# Tuning a minibinder against the PHLDB2 PH domain

The starting design was a 66-residue minibinder that laid its first strand alongside a target strand and its first helix against a target helix. The target was the PH domain of human pleckstrin homology-like domain family B member 2. Nothing here was measured; structures and outcomes alike are predictions.

Target: EKTCRGFLIKMGGKIKTWKKRWFVFDRNKRTFSYYADKHETKLKGVIYFQAIEEVYYDHLKNANKSPNPLLTFSVKTHDRIYYMVAPSPEAMRIWMDVIVTGAE

Starting binder: MPSEARLALRLFEDILSGKLPDSSLRFKKVNGRFKPELEGKNSEILKAFRERFEELIEEYLRKQQQ

Predicted starting complex, target first:
């Protein structure tokens, strides 16, 4: 029952462009999943809680790659680093909080 | 349930609202828990944030023992 939902812009895995995705953080399923849109009908990927190694905010990150570096945070897993752009500073802090307290 | 990671996020938010220093906040999973690390270019600013963070942790722990 403890879920967090919202849009984040993320760098794509195969095609390296910034894409808007609907993210769902689900404590019951222990997944951080993302969908093509808010209807949650087309799953685009799943990040399992146990795969998450780091969550970070790096103000010095390469601005040429992110549409808004000041609102960009990262989730590092075994396989990949996910780069996400939040819609506001408050949203970024909420997502980082949800992940670092819930994915333990 | 406040954790060390949540307190670090609170400190970062409360102190840095409207200002974002040349720094990074990294949470690494250690023994199943995310531990905060604050990094950056300005050592004096980092030292001040770390001291403030430790004060908040101590305050929180005192409140938990009541």
């Amino acid at each position: 029952e403890k879920t967090c939902r919202g849009f984040l812009i993320k760098m794509g895995g195969k095609i390296k462009t910034w894409k808007k995705r609907w993210f769902v953080f689900d404590r019951n399923k222990r997944t951080f999943s993302y969908y093509a849109d808010k209807h949650e009908t087309k799953l685009k990927g799943v990040i399992y809680f146990q795969a998450i190694e780091e969550v970070y905010y790096d103000h010095l990150k390469n601005a040429n790659k992110s549409p808004n570096p000041l609102l960009t945070f990262s989730v590092k897993t075994h396989d990949r680093i996910y780069y996400m752009v939040a819609p506001s500073p408050e949203a970024m802090r909420i997502w980082m909080d949800v992940i670092v307290t819930g994915a333990e | 349930m406040p954790s060390e990671a949540r307190l670090a996020l609170r400190l970062f938010e409360d102190i840095l609202s409207g200002k974002l220093p040349d720094s990074s906040l990294r949470f690494k999973k250690v023994n199943g828990r995310f531990k905060p690390e604050l990094e950056g270019k300005n050592s004096e600013i980092l030292k001040a944030f770390r001291e403030r963070f430790e004060e908040l942790i101590e305050e929180y722990l005192r409140k938990q023992q009541q």

Binder Leu25, Phe27 and Lys29 paired backbones with target Tyr57, Val55 and Glu53. Binder Leu9 rested on target Met96 and Asp97, while binder Phe34, on the second strand, covered a largely hydrophobic patch around target Ile52 and Val100.

## 1. R6N/F12Y/R26K/G32H

When R6N/F12Y/R26K/G32H was introduced into the starting design, predicted binding declined sharply. Binder Arg6 and Arg26 had formed salt bridges with target Asp97 and Glu54, and binder Phe12 had leaned on target Tyr57. No reliable pose emerged to show which change mattered.

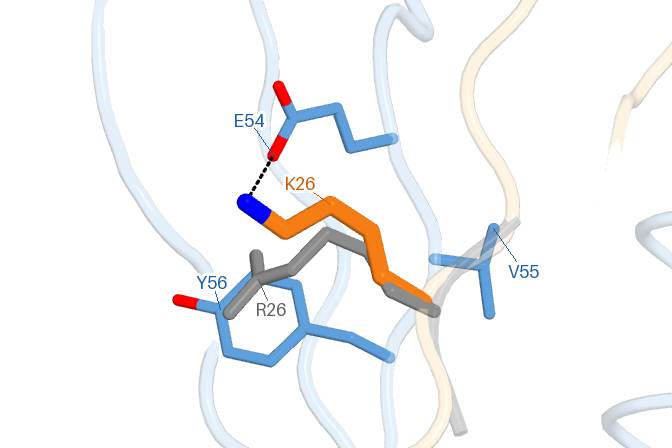
R26K near target Glu54 and Tyr56, with the old side chain gray, the new orange and target residues blue. The close-ups each come from a single predicted structure, whose polar contacts are dashed; the text goes by what most predictions agree on, which may be fewer bonds.

## 2. R6M/S17H/L20D/K29R

R6M/S17H/L20D/K29R was expected to improve binding greatly, and became the best design so far. Binder Met6 gave up a salt bridge but packed against target Arg93 and Asp97, removing a positive charge near target Arg27. Binder Arg29 kept lysine's hydrogen bonds and added one to the backbone of target Ala103. Less repulsion and arginine's extra donors may both have helped. Binder His17 and Asp20 made no lasting contact.

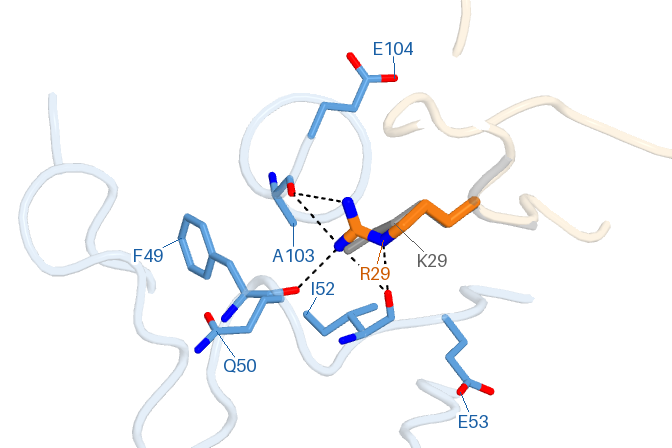
K29R beside target Phe49, Ile52, Glu53 and Ala103.

## 3. G18Y/S43P/F53Y

With G18Y/S43P/F53Y, the modelled binder held the target about as firmly, so the changes were dropped. These loop and second-helix positions had no persistent target contact before or after.

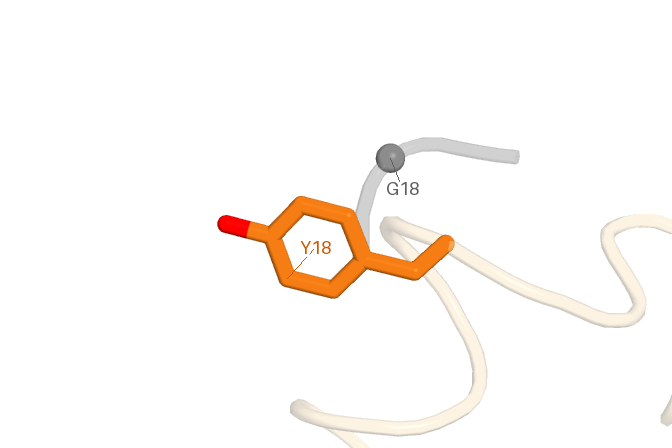
G18Y with the binders superimposed and no target residue close enough to draw.

## 4. L7I/D22G/L56E

Once L7I/D22G/L56E was made, the predicted grip stayed close to variant 2's. In the binder's loop, Gly22 and Ser23 gained backbone hydrogen bonds to target His59, perhaps through glycine's flexibility. However, binder Leu9 lost its packing against target Asp97, and binder Phe27 against target Met96.

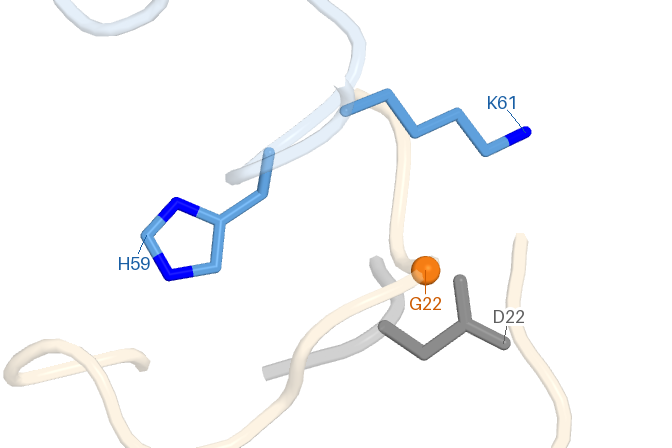
D22G near target His59 and Lys61.

## 5. E13N/S24K/R26H

Taking on E13N/S24K/R26H brought no appreciable change in predicted binding. Binder Asn13 lost glutamate's salt bridge to target Arg93. On the binder's strand, Lys24 took over the bridge to target Glu54, to which binder His26 now hydrogen-bonded. That acid could apparently be paired from either position.

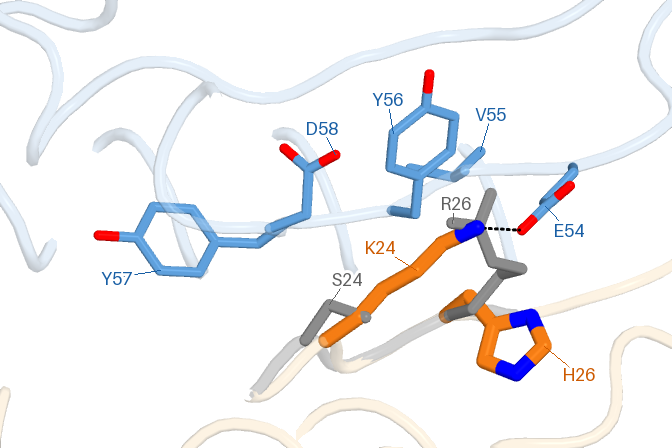
R26H and S24K opposite target Glu54, Tyr56 and Asp58.

## 6. L9N/S24K/R33K/F34N

Against variant 2, L9N/S24K/R33K/F34N was computed to be far worse. The binder shifted pose: its Asn9, Lys24 and Lys33 found no stable partners, and its Asn34 merely grazed target Tyr57. Replacing two hydrophobic anchors with small polar amides was the likely cause.

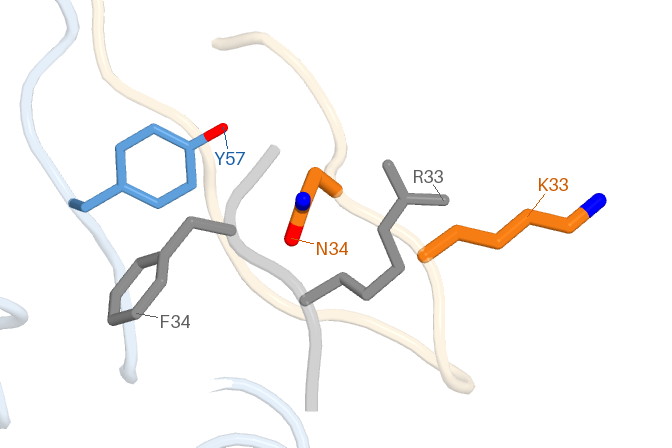
F34N and R33K with target Tyr57, the old binder overlaid on the new pose.

## 7. E13D/G18P/E55R/L56E

When E13D/G18P/E55R/L56E entered the best design so far, predicted binding held steady. Binder Asp13, though shorter than glutamate, still bridged to target Arg93. The other changed positions stayed off the interface.

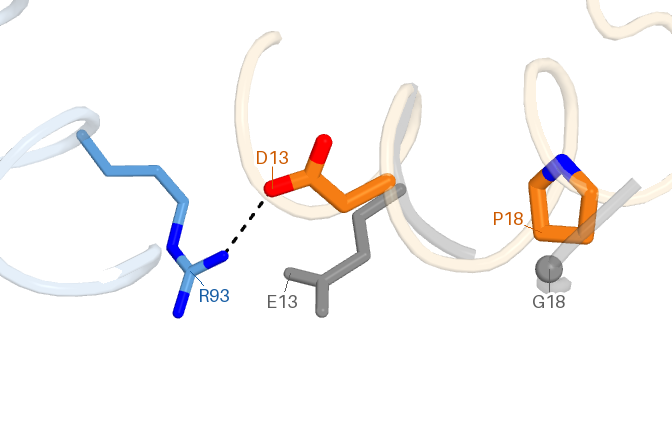
E13D and G18P with target Arg93.

## 8. S3G/L9K/R33K

S3G/L9K/R33K was expected to weaken binding severely. Binder Gly3 lost serine's hydrogen bond to target Asp97, and binder Lys9 and Met6 came away from the target helix. Binder Lys33 still met target Glu104. A charge in leucine's packing site seemed the likeliest problem, though it was not tested alone.

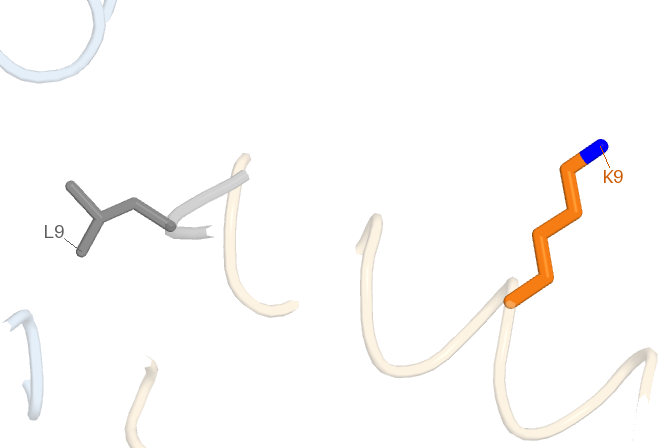
L9K with the binders superimposed and no target residue within drawing range.

## 9. P21Y/S23M/F34K

With P21Y/S23M/F34K, the binder was predicted to hold on about as firmly as variant 2. Binder Lys34 still lay against target Ile52 and Val100, its long aliphatic stem perhaps standing in for the ring. Binder Met23 gained a backbone hydrogen bond to target His59, while binder Arg29 lost its bonds to target Phe49 and Ala103.

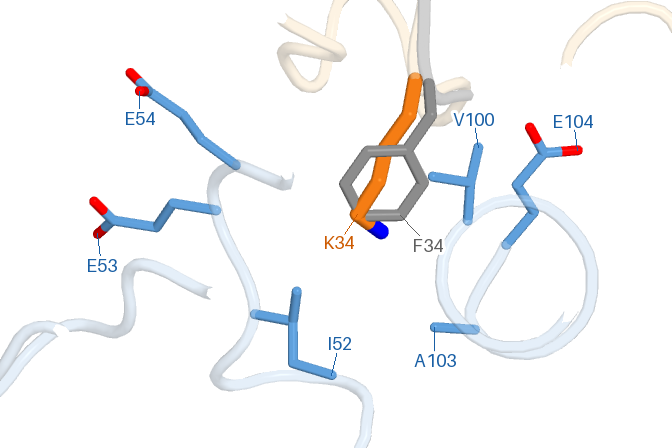
F34K beside target Ile52, Val100 and Glu104.

## 10. E13A/L61R/Q64R

Once E13A/L61R/Q64R was made, the predicted grip tightened, giving a new best design so far. Binder Ala13 surrendered the salt bridge to target Arg93, but binder Arg10 found one with target Glu90, and binder Met6 reached target Ile94. The new second-helix arginines made no lasting contact, so the source of the gain remained uncertain.

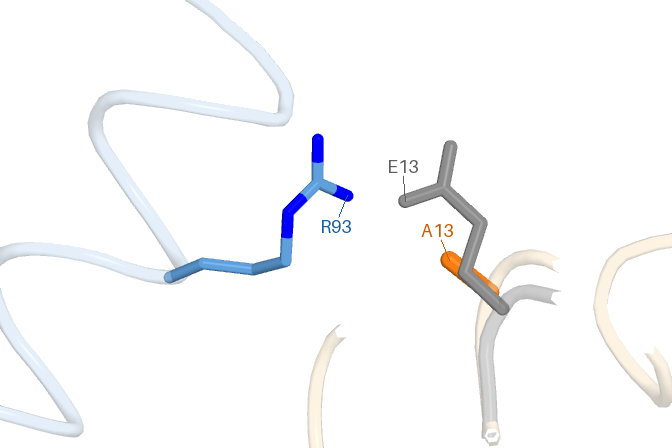
E13A near target Arg93.

## 11. A5R/L25G/F27N/G32H

Taking on A5R/L25G/F27N/G32H brought a large predicted loss of binding, with no dependable pose. Binder Leu25 and Phe27 had paired with the target strand, the ring also covering target Met96 and Val100. Glycine and asparagine are poor strand formers and may have undermined that pairing.

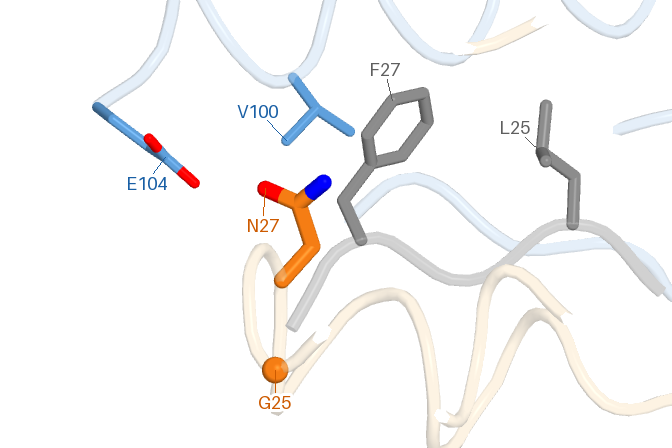
F27N and L25G with target Val100 and Glu104, the binders overlaid.

## 12. R10E/A13E/K41E

Compared with variant 10, R10E/A13E/K41E was computed to be roughly equivalent. Binder Glu10 lost the bridge to target Glu90 while binder Glu13 restored the one to target Arg93, plausibly an even trade. Binder Glu41 stayed off the interface.

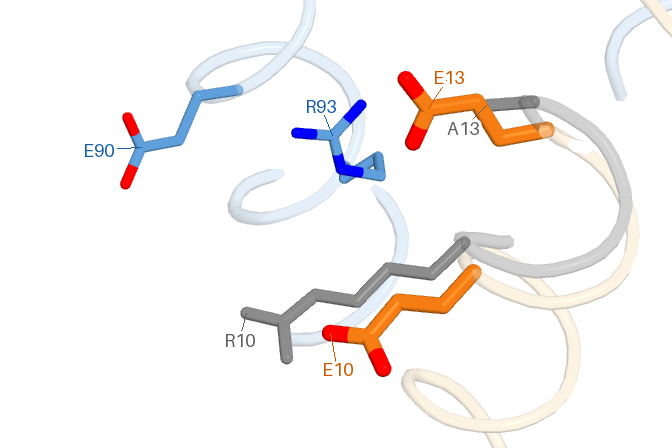
R10E and A13E near target Glu90 and Arg93.

## 13. S3H/F27H/K28Q/R29F

When S3H/F27H/K28Q/R29F was introduced, predicted binding fell steeply, and the binder could not be placed reliably. Its Phe27 had packed against the target helix, its Lys28 against target Glu54, and its Ser3 and Arg29 had supplied hydrogen bonds. Disturbing so much together probably overwhelmed the interface.

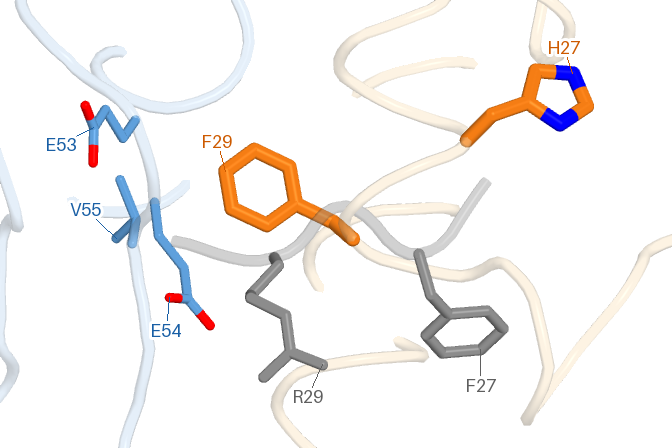
R29F and F27H with target Glu53, Glu54 and Val55, the binders overlaid.

## 14. R10E/A13E/Y60E

R10E/A13E/Y60E was expected to leave binding much as it was, so variant 10 stayed. The binder again exchanged its salt bridge to target Glu90 for one to target Arg93, and its Glu60 found no target partner.

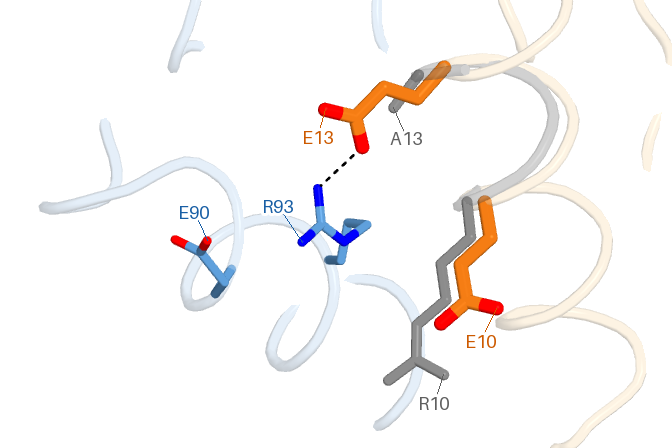
R10E and A13E alongside target Glu90 and Arg93.

## 15. P2K/R10E/I45L

With P2K/R10E/I45L, the modelled binder held the target more firmly and became the best design so far. Binder Glu10 lost the bridge to target Glu90 and only brushed target Arg93, against which binder Ala13 now settled. Binder Lys2 and Leu45 made no regular contact. The contacts did not clearly explain the gain.

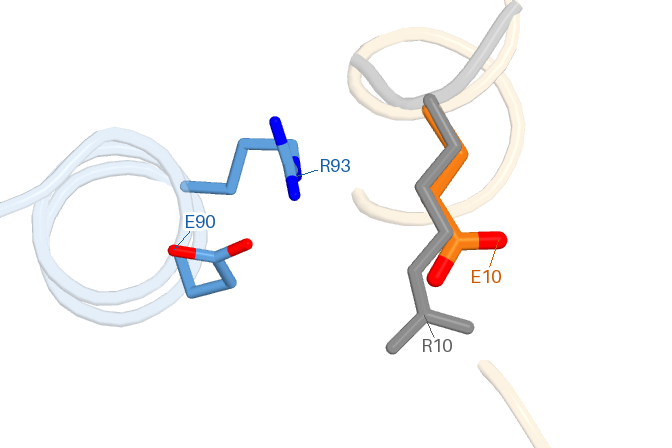
R10E near target Glu90 and Arg93.

## 16. D22Q/S24M/K28Y

Once D22Q/S24M/K28Y was made, the predicted grip was far looser than variant 15's. Binder Asp22, Ser24 and Lys28 had met target Lys61, Asp58 and Glu54, respectively. Bulky uncharged side chains may have suited this charged edge poorly, but there was no trustworthy pose to check.

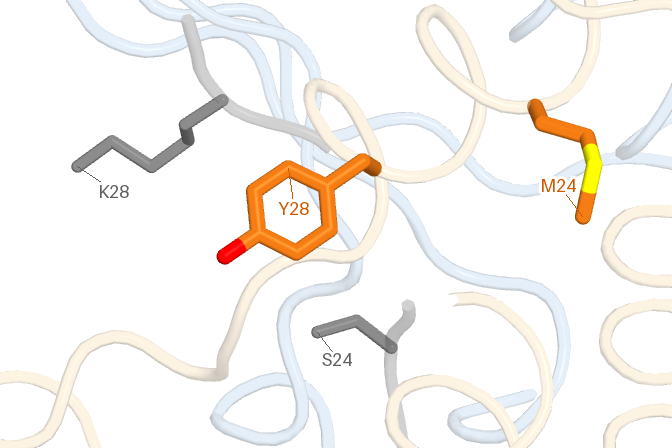
S24M and K28Y with the binders superimposed and no target residue near enough to draw.

## 17. F27W/R33E/F34L

Taking on F27W/R33E/F34L left predicted binding essentially unchanged. Binder Trp27 kept its backbone pairing and its contact with target Val100. Binder Leu34 lost target Ile52 but stayed against the target helix, while binder Glu33 had no partner. Other hydrophobic side chains apparently sufficed for both phenylalanines.

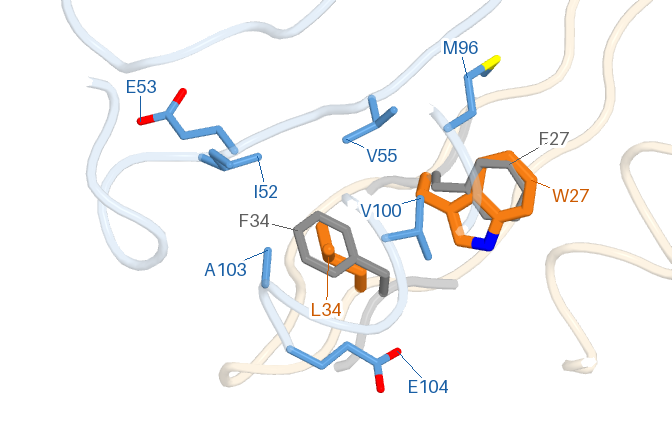
F34L and F27W near target Ile52, Val55, Val100 and Ala103.

## 18. G18L/L25I/R29L

Against variant 15, G18L/L25I/R29L was computed to be about equal. Binder Leu18 lost a backbone bond to target His59, and binder Leu29 lost arginine's bonds to target Phe49, Ile52 and Ala103. Binder Ile25 and Leu29 preserved the strand pairing, which perhaps mattered more.

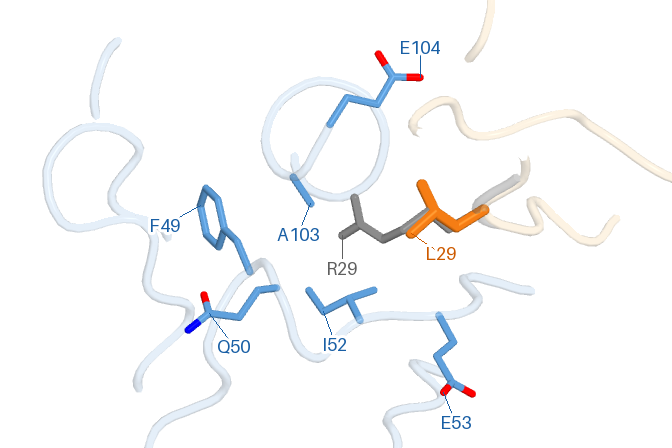
R29L beside target Phe49, Ile52, Glu53 and Ala103.

## 19. F12Y/H17F/R29Q

When F12Y/H17F/R29Q was introduced, predicted binding declined. Binder Tyr12 lost contact with target His59. Binder Phe17 still lay against target Tyr57 and Leu70 but lacked the hydrogen bonds histidine had by now formed there. Binder Gln29 kept only its backbone pairing. Leucine had done the same without penalty, so suspicion fell more on binder positions 12 and 17.

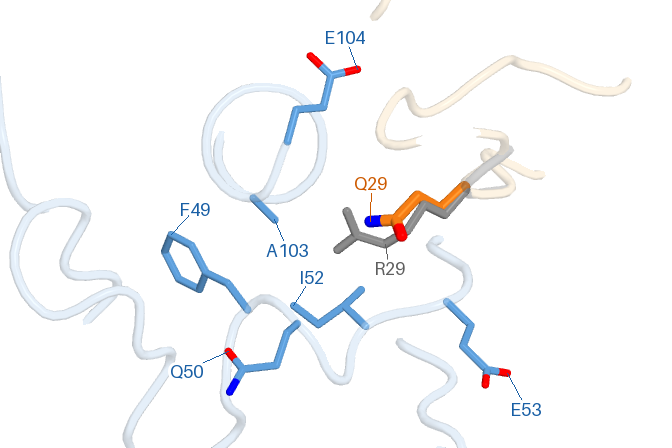
R29Q beside target Phe49, Ile52, Glu53 and Ala103.

## The resulting design and the target's preferences

Variant 15 was best overall, with predicted binding far better than at the start. It carried P2K/R6M/R10E/E13A/S17H/L20D/K29R/I45L/L61R/Q64R.

Final binder: MKSEAMLALELFADILHGKDPDSSLRFKRVNGRFKPELEGKNSELLKAFRERFEELIEEYRRKRQQ

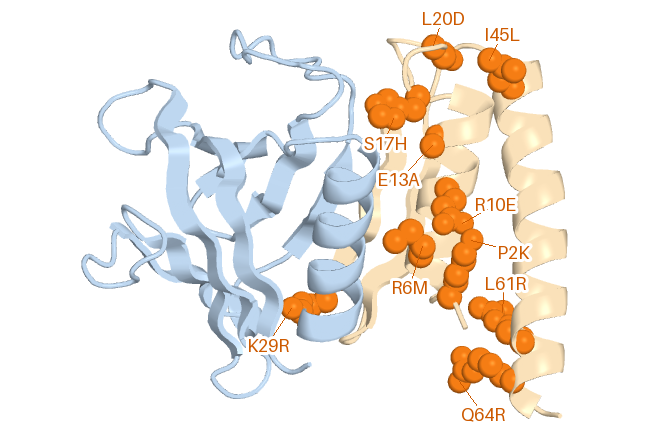
The final complex, target pale blue and binder pale orange, with side chains differing from the start as orange spheres.

Because changes came in groups, preferences at single positions remain inferences. The predictions favored a binder strand whose positions 25, 27 and 29 paired with target Tyr57, Val55 and Glu53, with a positive side chain near target Glu54. For packing, they favored binder Met6 and Leu9, a large hydrophobic ring at 27, and phenylalanine, leucine or lysine's long stem at 34. Binder Phe12 and a hydrogen-bonding His17 suited the surface around target Tyr57. Binder Arg29's extra hydrogen bonds and the salt bridges from binder positions 10 and 13 appeared dispensable.

The predictions disfavored combinations that put polar residues at binder positions 9 or 27, glycine at 25 or asparagine at 34, or that replaced binder Lys28.